# Redesigning a minibinder against CheW

A leucine wedged between a glutamate and an arginine marks one strand of the chemotaxis protein CheW from Paracoccaceae, the target of this 93-residue minibinder. Every structure and binding outcome described here came from computation rather than experiment.

Target sequence: MTDAAPEEVKLLTFCVGAESFCLDIMAVRELRTWSPPTPLPHAPSYLSGVINLRGTILPVLDLAARLGLPSVEATERHVIIVVETASQSAGLVVEAVHAIRPVARDLFEPMPPAARNGSEDCLASLALVGGQMVRVIDVSAILTDRRAFSA

Starting binder: QRKEEILYFLLSGILRRAGIYKGVKSISELIERVASREDLQRELAREIFKILDPEERKEVLEAIYKINPKLGIIVEIRLLREIREAIERRKRQ

Predicted starting complex, target first:
Amino acid sequence: MTDAAPEEVKLLTFCVGAESFCLDIMAVRELRTWSPPTPLPHAPSYLSGVINLRGTILPVLDLAARLGLPSVEATERHVIIVVETASQSAGLVVEAVHAIRPVARDLFEPMPPAARNGSEDCLASLALVGGQMVRVIDVSAILTDRRAFSA
Amino acid sequence: QRKEEILYFLLSGILRRAGIYKGVKSISELIERVASREDLQRELAREIFKILDPEERKEVLEAIYKINPKLGIIVEIRLLREIREAIERRKRQ
């Protein structure tokens, strides 16, 4: 988000399995073709490992697993979305990236109360994108280890 | 069109500097060669950022999307970050 609420938000749309998602492009640093991350011992199942991004070690998350969705083994046809917050960066493995869409601010809706439990804690809102309601990822929530921060 | 002439100029320059520009090629062939390497993708975004007129930048970006939509997305993400960083530098002045 900018200092002022913009009239439109640019959303990067992508898929994880059969589900469509999006996230605010302002949180996206770059896209990369998937390459196998170096595994880390004893890591949570959604942490696939690390990659070397131009000299920086970047954790790579299986986004399906992080969201509690069925995951498949990644291949070179998958994409890593490199995201960042003020304090953290990570790669999110997704099946495919579709488009960047400008979406008017008034087309965003809060998550329904029943949908805010469990894995849906990682969703910021819904947005109407091309006539369909699409789940908007909360990048900060995705990057937070709930056990480490909520304990 | 002017946007296609600008794009051709940028692509051919990038490939010449990389030592892989050979012969007369279509703009589509040049785009596919740039799309195949991450370093060339980054250079393309930087060259587009140097275009002073924002409408010309937008038109050049849309010409890329027409030929290779994935490259269009990659370049747009990098371009938006370059613009954001330039704005932040001006705010500090």

At the start, the binder's fifth helix laid Ile73, Ile74, Ile77 and Leu80 over a nonpolar patch that included the target's Ile25, Val28, Leu31 and Ile100. Salt bridges ringed this patch. All substitutions below are in the binder.

## Step 1: E38R/R84N

Bearing E38R/R84N, the binder was predicted to bind far less strongly. Glu38, in the third helix, had paired with the target's Arg32, and Arg84, in the fifth, had rested on the target's Met26. No reliable pose emerged. Arginine facing arginine may have been repulsive, but the substitutions were not separated.

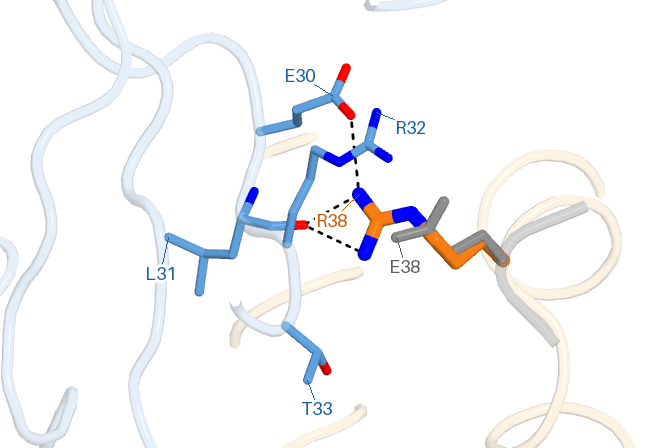
E38R near the target's Arg32 and Thr33, with the old side chain gray, the new one orange and target residues blue. Each close-up shows one of several predicted models, with close polar atoms joined by dashes; a bond that most other predictions lack is treated as absent in the text.

## Step 2: E76Q/R78M

For E76Q/R78M, the computed result was a large loss relative to the running best. Both fifth-helix substitutions removed a charge: Glu76 had bridged to the target's Lys10, and Arg78 to its Glu30. Without a trustworthy pose, the cause remained uncertain.

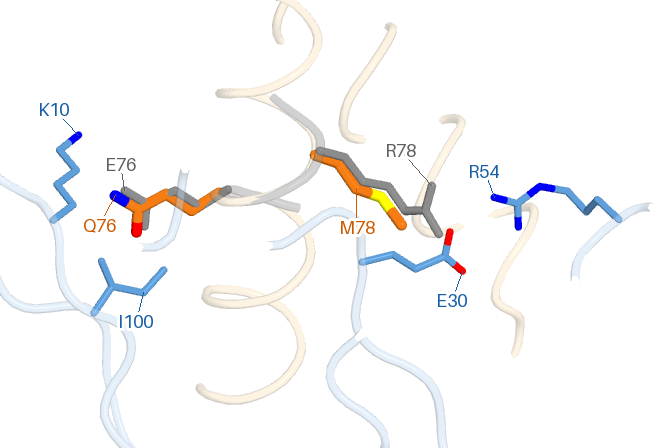
E76Q/R78M with the target's Lys10, Glu30, Arg54 and Ile100.

## Step 3: R78H/E82L

R78H/E82L seemed to leave predicted affinity higher, and became the running best. Arg78 had bridged to the target's Glu30 but lay near its like-charged Arg54. His78 simply packed on Glu30, and the binder's Arg42 gained packing against Arg54. Less crowding of positive charge may have helped, although position 82, which made no steady contact either way, could also have contributed.

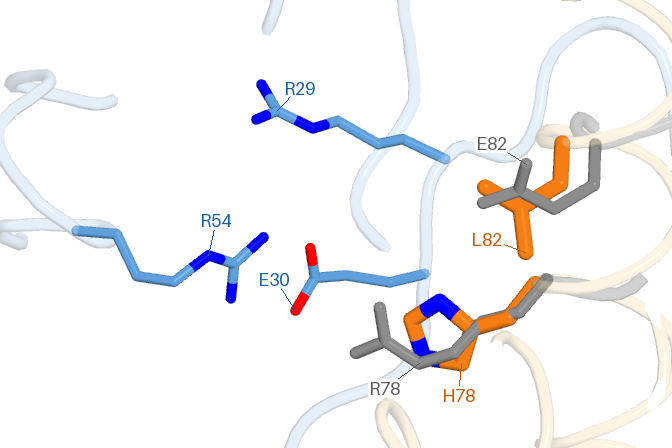
R78H/E82L with the target's Arg29, Glu30 and Arg54.

## Step 4: E38A/E76M/L80M

Versus the running best, E38A/E76M/L80M was predicted to bind much worse. It removed the acids paired with the target's Arg32 and Lys10, and replaced the leucine lying on its Ile25. The variant could not be placed reliably, and no single substitution could be blamed.

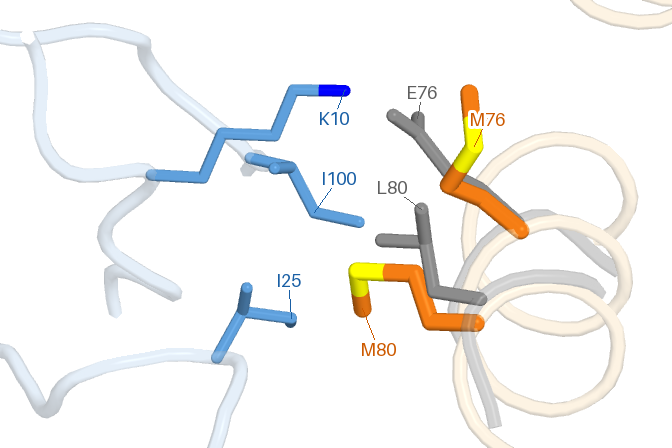
E76M/L80M laid onto the earlier pose, beside the target's Lys10, Ile25 and Ile100.

## Step 5: E38P/P69H

With E38P/P69H, the binder was expected to bind less strongly. Glu38 had bridged to the target's Arg32 and hydrogen-bonded to its Thr33 backbone, whereas proline only grazed Arg32. In the fifth helix, Pro69 had lacked steady contact, but His69 hydrogen-bonded to the target's His98 backbone. The binder's Arg81 also reached the target's Val28 backbone. These gains apparently fell short of compensating.

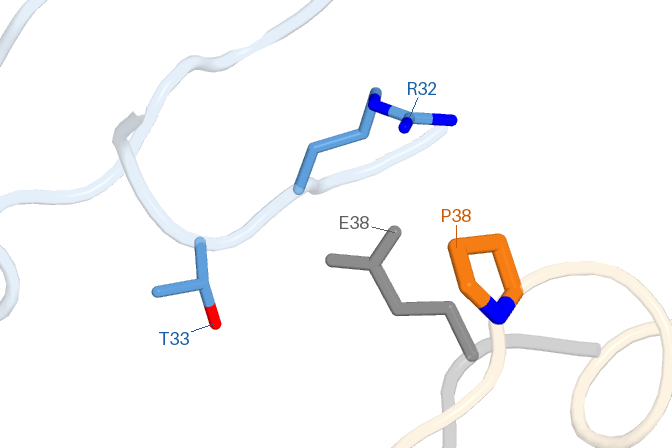
E38P beside the target's Arg32 and Thr33.

## Step 6: E76M/H78F

The modelled result for E76M/H78F was a steep loss, with no dependable pose. Nonpolar side chains replaced those facing the target's Lys10 and Glu30, possibly a poor match for this charged rim.

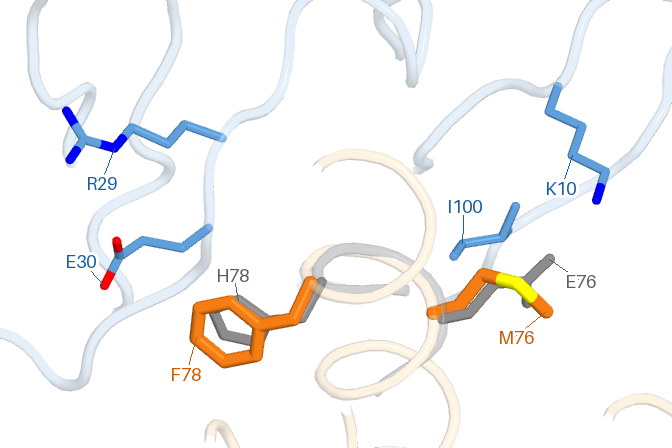
E76M/H78F laid onto the earlier pose, near the target's Lys10, Arg29, Glu30 and Ile100.

## Step 7: L80K

L80K appeared to lower predicted affinity. Lysine kept leucine's contact with the target's Ile25 and also reached its Met26, but a charge probably suited these nonpolar neighbors poorly.

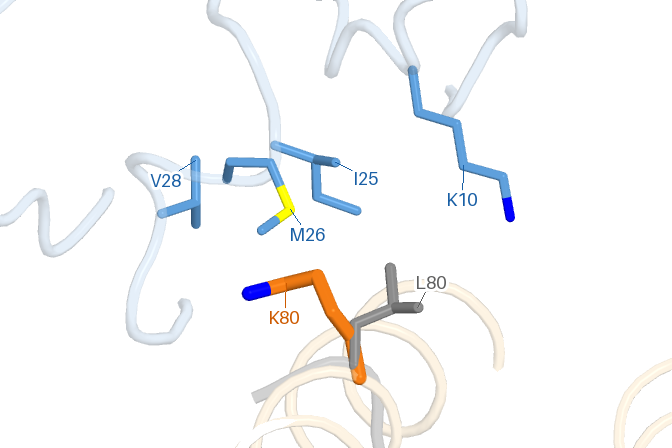
L80K among the target's Lys10, Ile25, Met26 and Val28.

## Step 8: E76D/L80F

Against the running best, E76D/L80F bound far worse in the prediction. Asp76 kept glutamate's contacts with the target's Lys10 and Ile100. Phe80 spread beyond Ile25 to the target's Lys10 and Met26, while the binder's Ile77 shifted from Ile25 to Ile100. The bulky ring or the shorter acid may have disturbed the helix's seating.

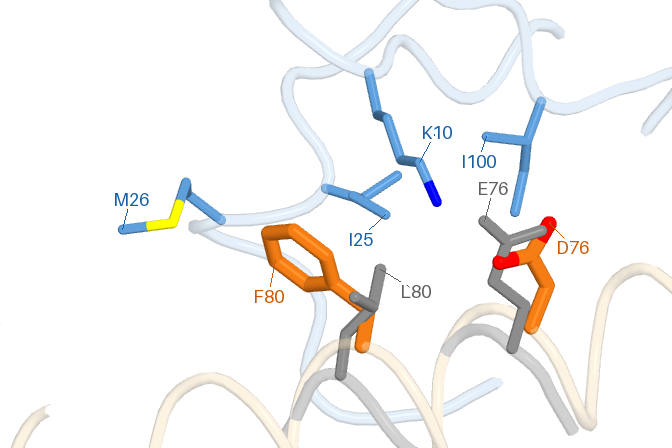
E76D/L80F with the target's Lys10, Ile25, Met26 and Ile100.

## Step 9: S36R

Bearing S36R, the binder was predicted to bind with about the same strength. Neither side chain at this second-helix position touched the target steadily, and serine stayed.

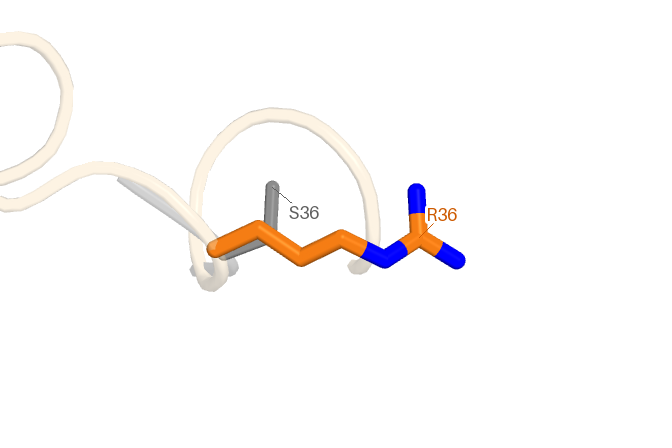
S36R, with no target residue close enough to draw.

## Step 10: I73L/I77V/L80I

For I73L/I77V/L80I, the computed result was a gain, making it the running best. Leu73 added the target's His98 to isoleucine's contacts with Val97, Ala99 and Ile100. The smaller Val77 kept the target's Leu31, gave up Ile25 and Val28, and met Glu30. Ile80 merely brushed the target's Ile25 and Ile100, where leucine had packed on Ile25.

Together, these fifth-helix substitutions may have fitted the nonpolar patch better. The binder's Glu76 lost its bridge to the target's Lys10, so that pairing was apparently dispensable here.

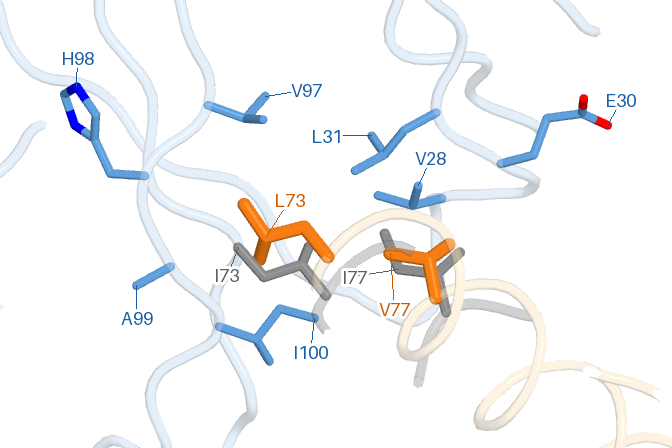
I73L/I77V with the target's Val28, Glu30, Leu31 and Val97 through Ile100.

## Step 11: K70L

K70L seemed to raise predicted affinity further and was carried forward. Lys70, early in the fifth helix, had packed on and hydrogen-bonded to the target's Thr33. Leucine only lightly touched the target's Thr33, Val79 and Val97. Such faint contacts explain little, though an uncharged side chain may be easier to shelter beside valines.

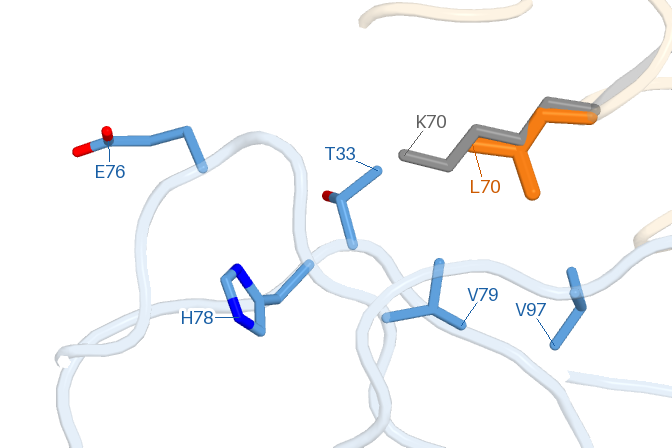
K70L near the target's Thr33, Val79 and Val97.

## Step 12: S36R

Versus the updated running best, S36R was predicted to bind about equally well. Position 36 still made no steady target contact, and the substitution was set aside.

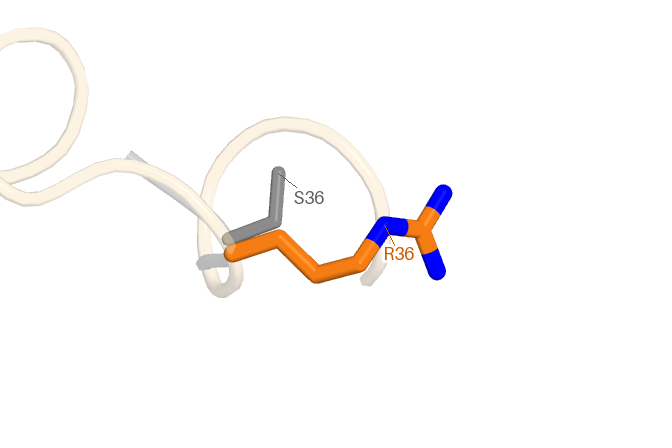
S36R, with no target residue within drawing range.

## Step 13: E43A

Carrying E43A, the binder showed essentially unchanged predicted strength. Neither glutamate nor alanine at this third-helix position engaged the target steadily, and Glu43 remained.

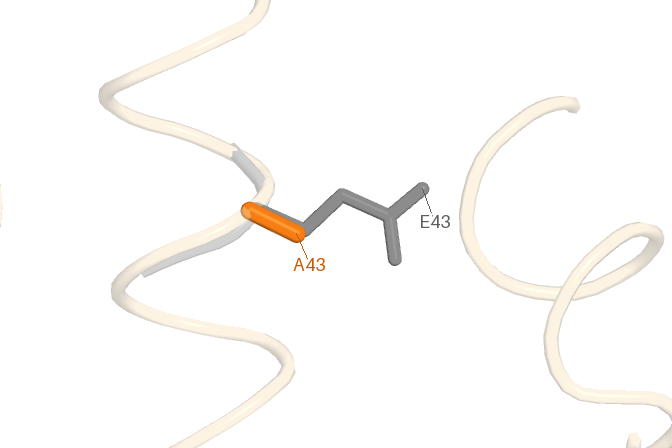
E43A, with no target residue near enough to show.

## Step 14: R81K

The modelled result for R81K was a loss. Like arginine, lysine at this fifth-helix position packed on the target's Arg29 and bridged to its Glu84, and it even avoided the close like-charge approach to Arg29. The contacts therefore do not explain the loss, though arginine's broad, flat tip may fit better.

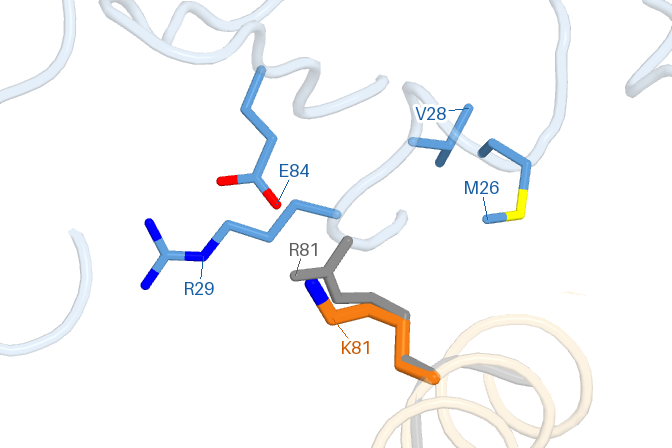
R81K with the target's Met26, Val28, Arg29 and Glu84.

## Step 15: E38N

E38N appeared to leave predicted affinity about where it was, and was not kept. Asparagine gave up the salt bridge to the target's Arg32 but still packed there, and hydrogen-bonded to the side chain and backbone of its Thr33. Those bonds may have offset the lost pairing.

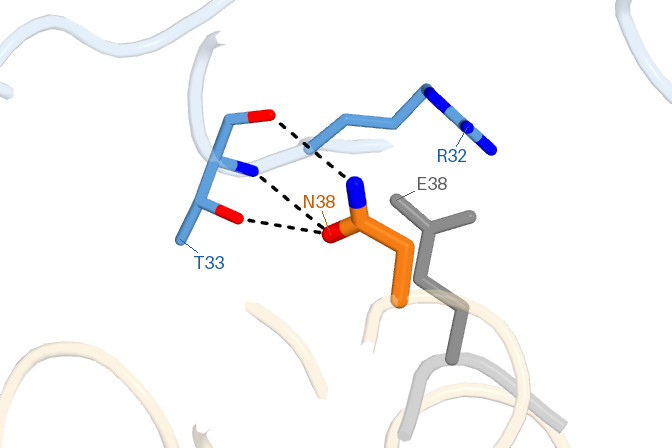
E38N beside the target's Arg32 and Thr33.

## Step 16: R81I

Compared with the running best, R81I was expected to bind worse. Isoleucine still packed on the target's Arg29 but could not bridge to its Glu84. Since lysine also fell short, arginine's shape probably mattered, beyond any role for its charge.

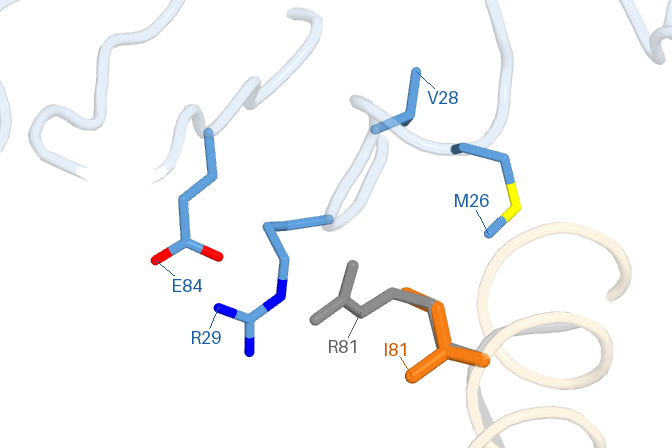
R81I with the target's Met26, Val28, Arg29 and Glu84.

## Step 17: I20M/E38P/P69H

Bearing I20M/E38P/P69H, the binder was predicted to bind about as strongly, and the running best stood. Loop position 20 made no steady contact before or after. Pro38 lost the bridge to the target's Arg32 but packed on it, and His69 again hydrogen-bonded to the target's His98 backbone. The binder's Val77 gained the target's Val28, while its Arg42 neared the like-charged Arg32. The contrast with step 5 could reflect the remodelled interface or I20M.

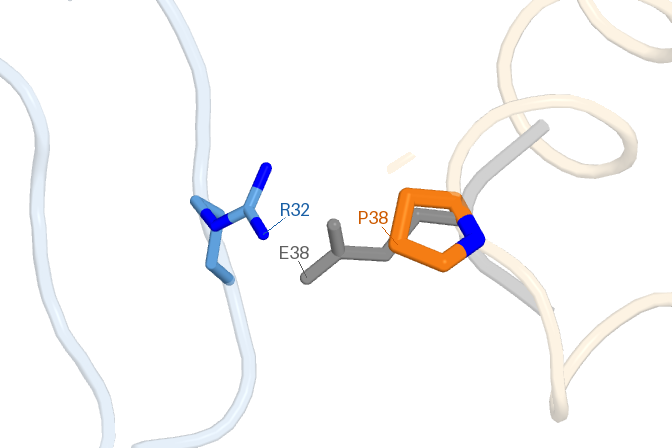
E38P beside the target's Arg32.

## The best design

The best design combined K70L/I73L/I77V/R78H/L80I/E82L. It was predicted to bind far better than the starting binder, with a confidently modelled interface.

Final binder: QRKEEILYFLLSGILRRAGIYKGVKSISELIERVASREDLQRELAREIFKILDPEERKEVLEAIYKINPLLGLIVEVHLIRLIREAIERRKRQ

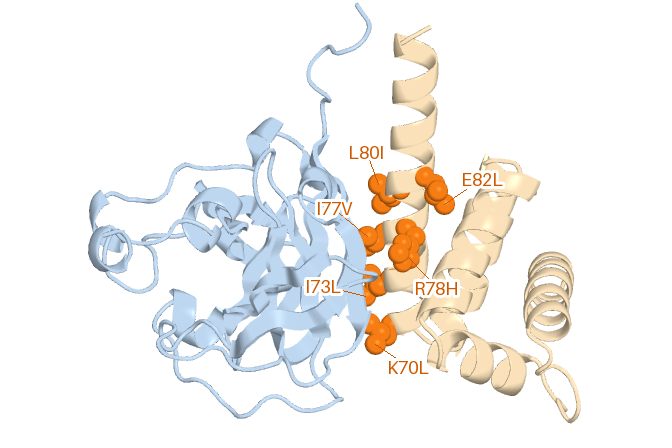
The final complex, with the target pale blue, the binder pale orange and side chains that differ from the start as orange spheres.

## What CheW wants from a binder

The predictions favor an aliphatic helix face: binder Leu73 on the target's Val97 through Ile100, with Ile74 and Val77 on its Leu31. Binder position 70 preferred leucine to lysine. Isoleucine served at position 80, where lysine hurt and phenylalanine appeared in a much weaker variant.

At the rim, they favor binder Arg81 against the target's Arg29 and Glu84, over lysine or isoleucine. Binder His78 lay on the target's Glu30, Arg42 on its Arg54 and Arg84 on its Met26, though none was tested alone. Binder Glu76, on the target's Ile100, is safest kept: every variant replacing it fared far worse, albeit always alongside other substitutions.

Binder position 38, facing the target's Arg32, accepted glutamate or asparagine. Proline there varied with context, and arginine and alanine appeared only in much weaker variants. The changes tried at binder positions 36 and 43 offered no predicted benefit.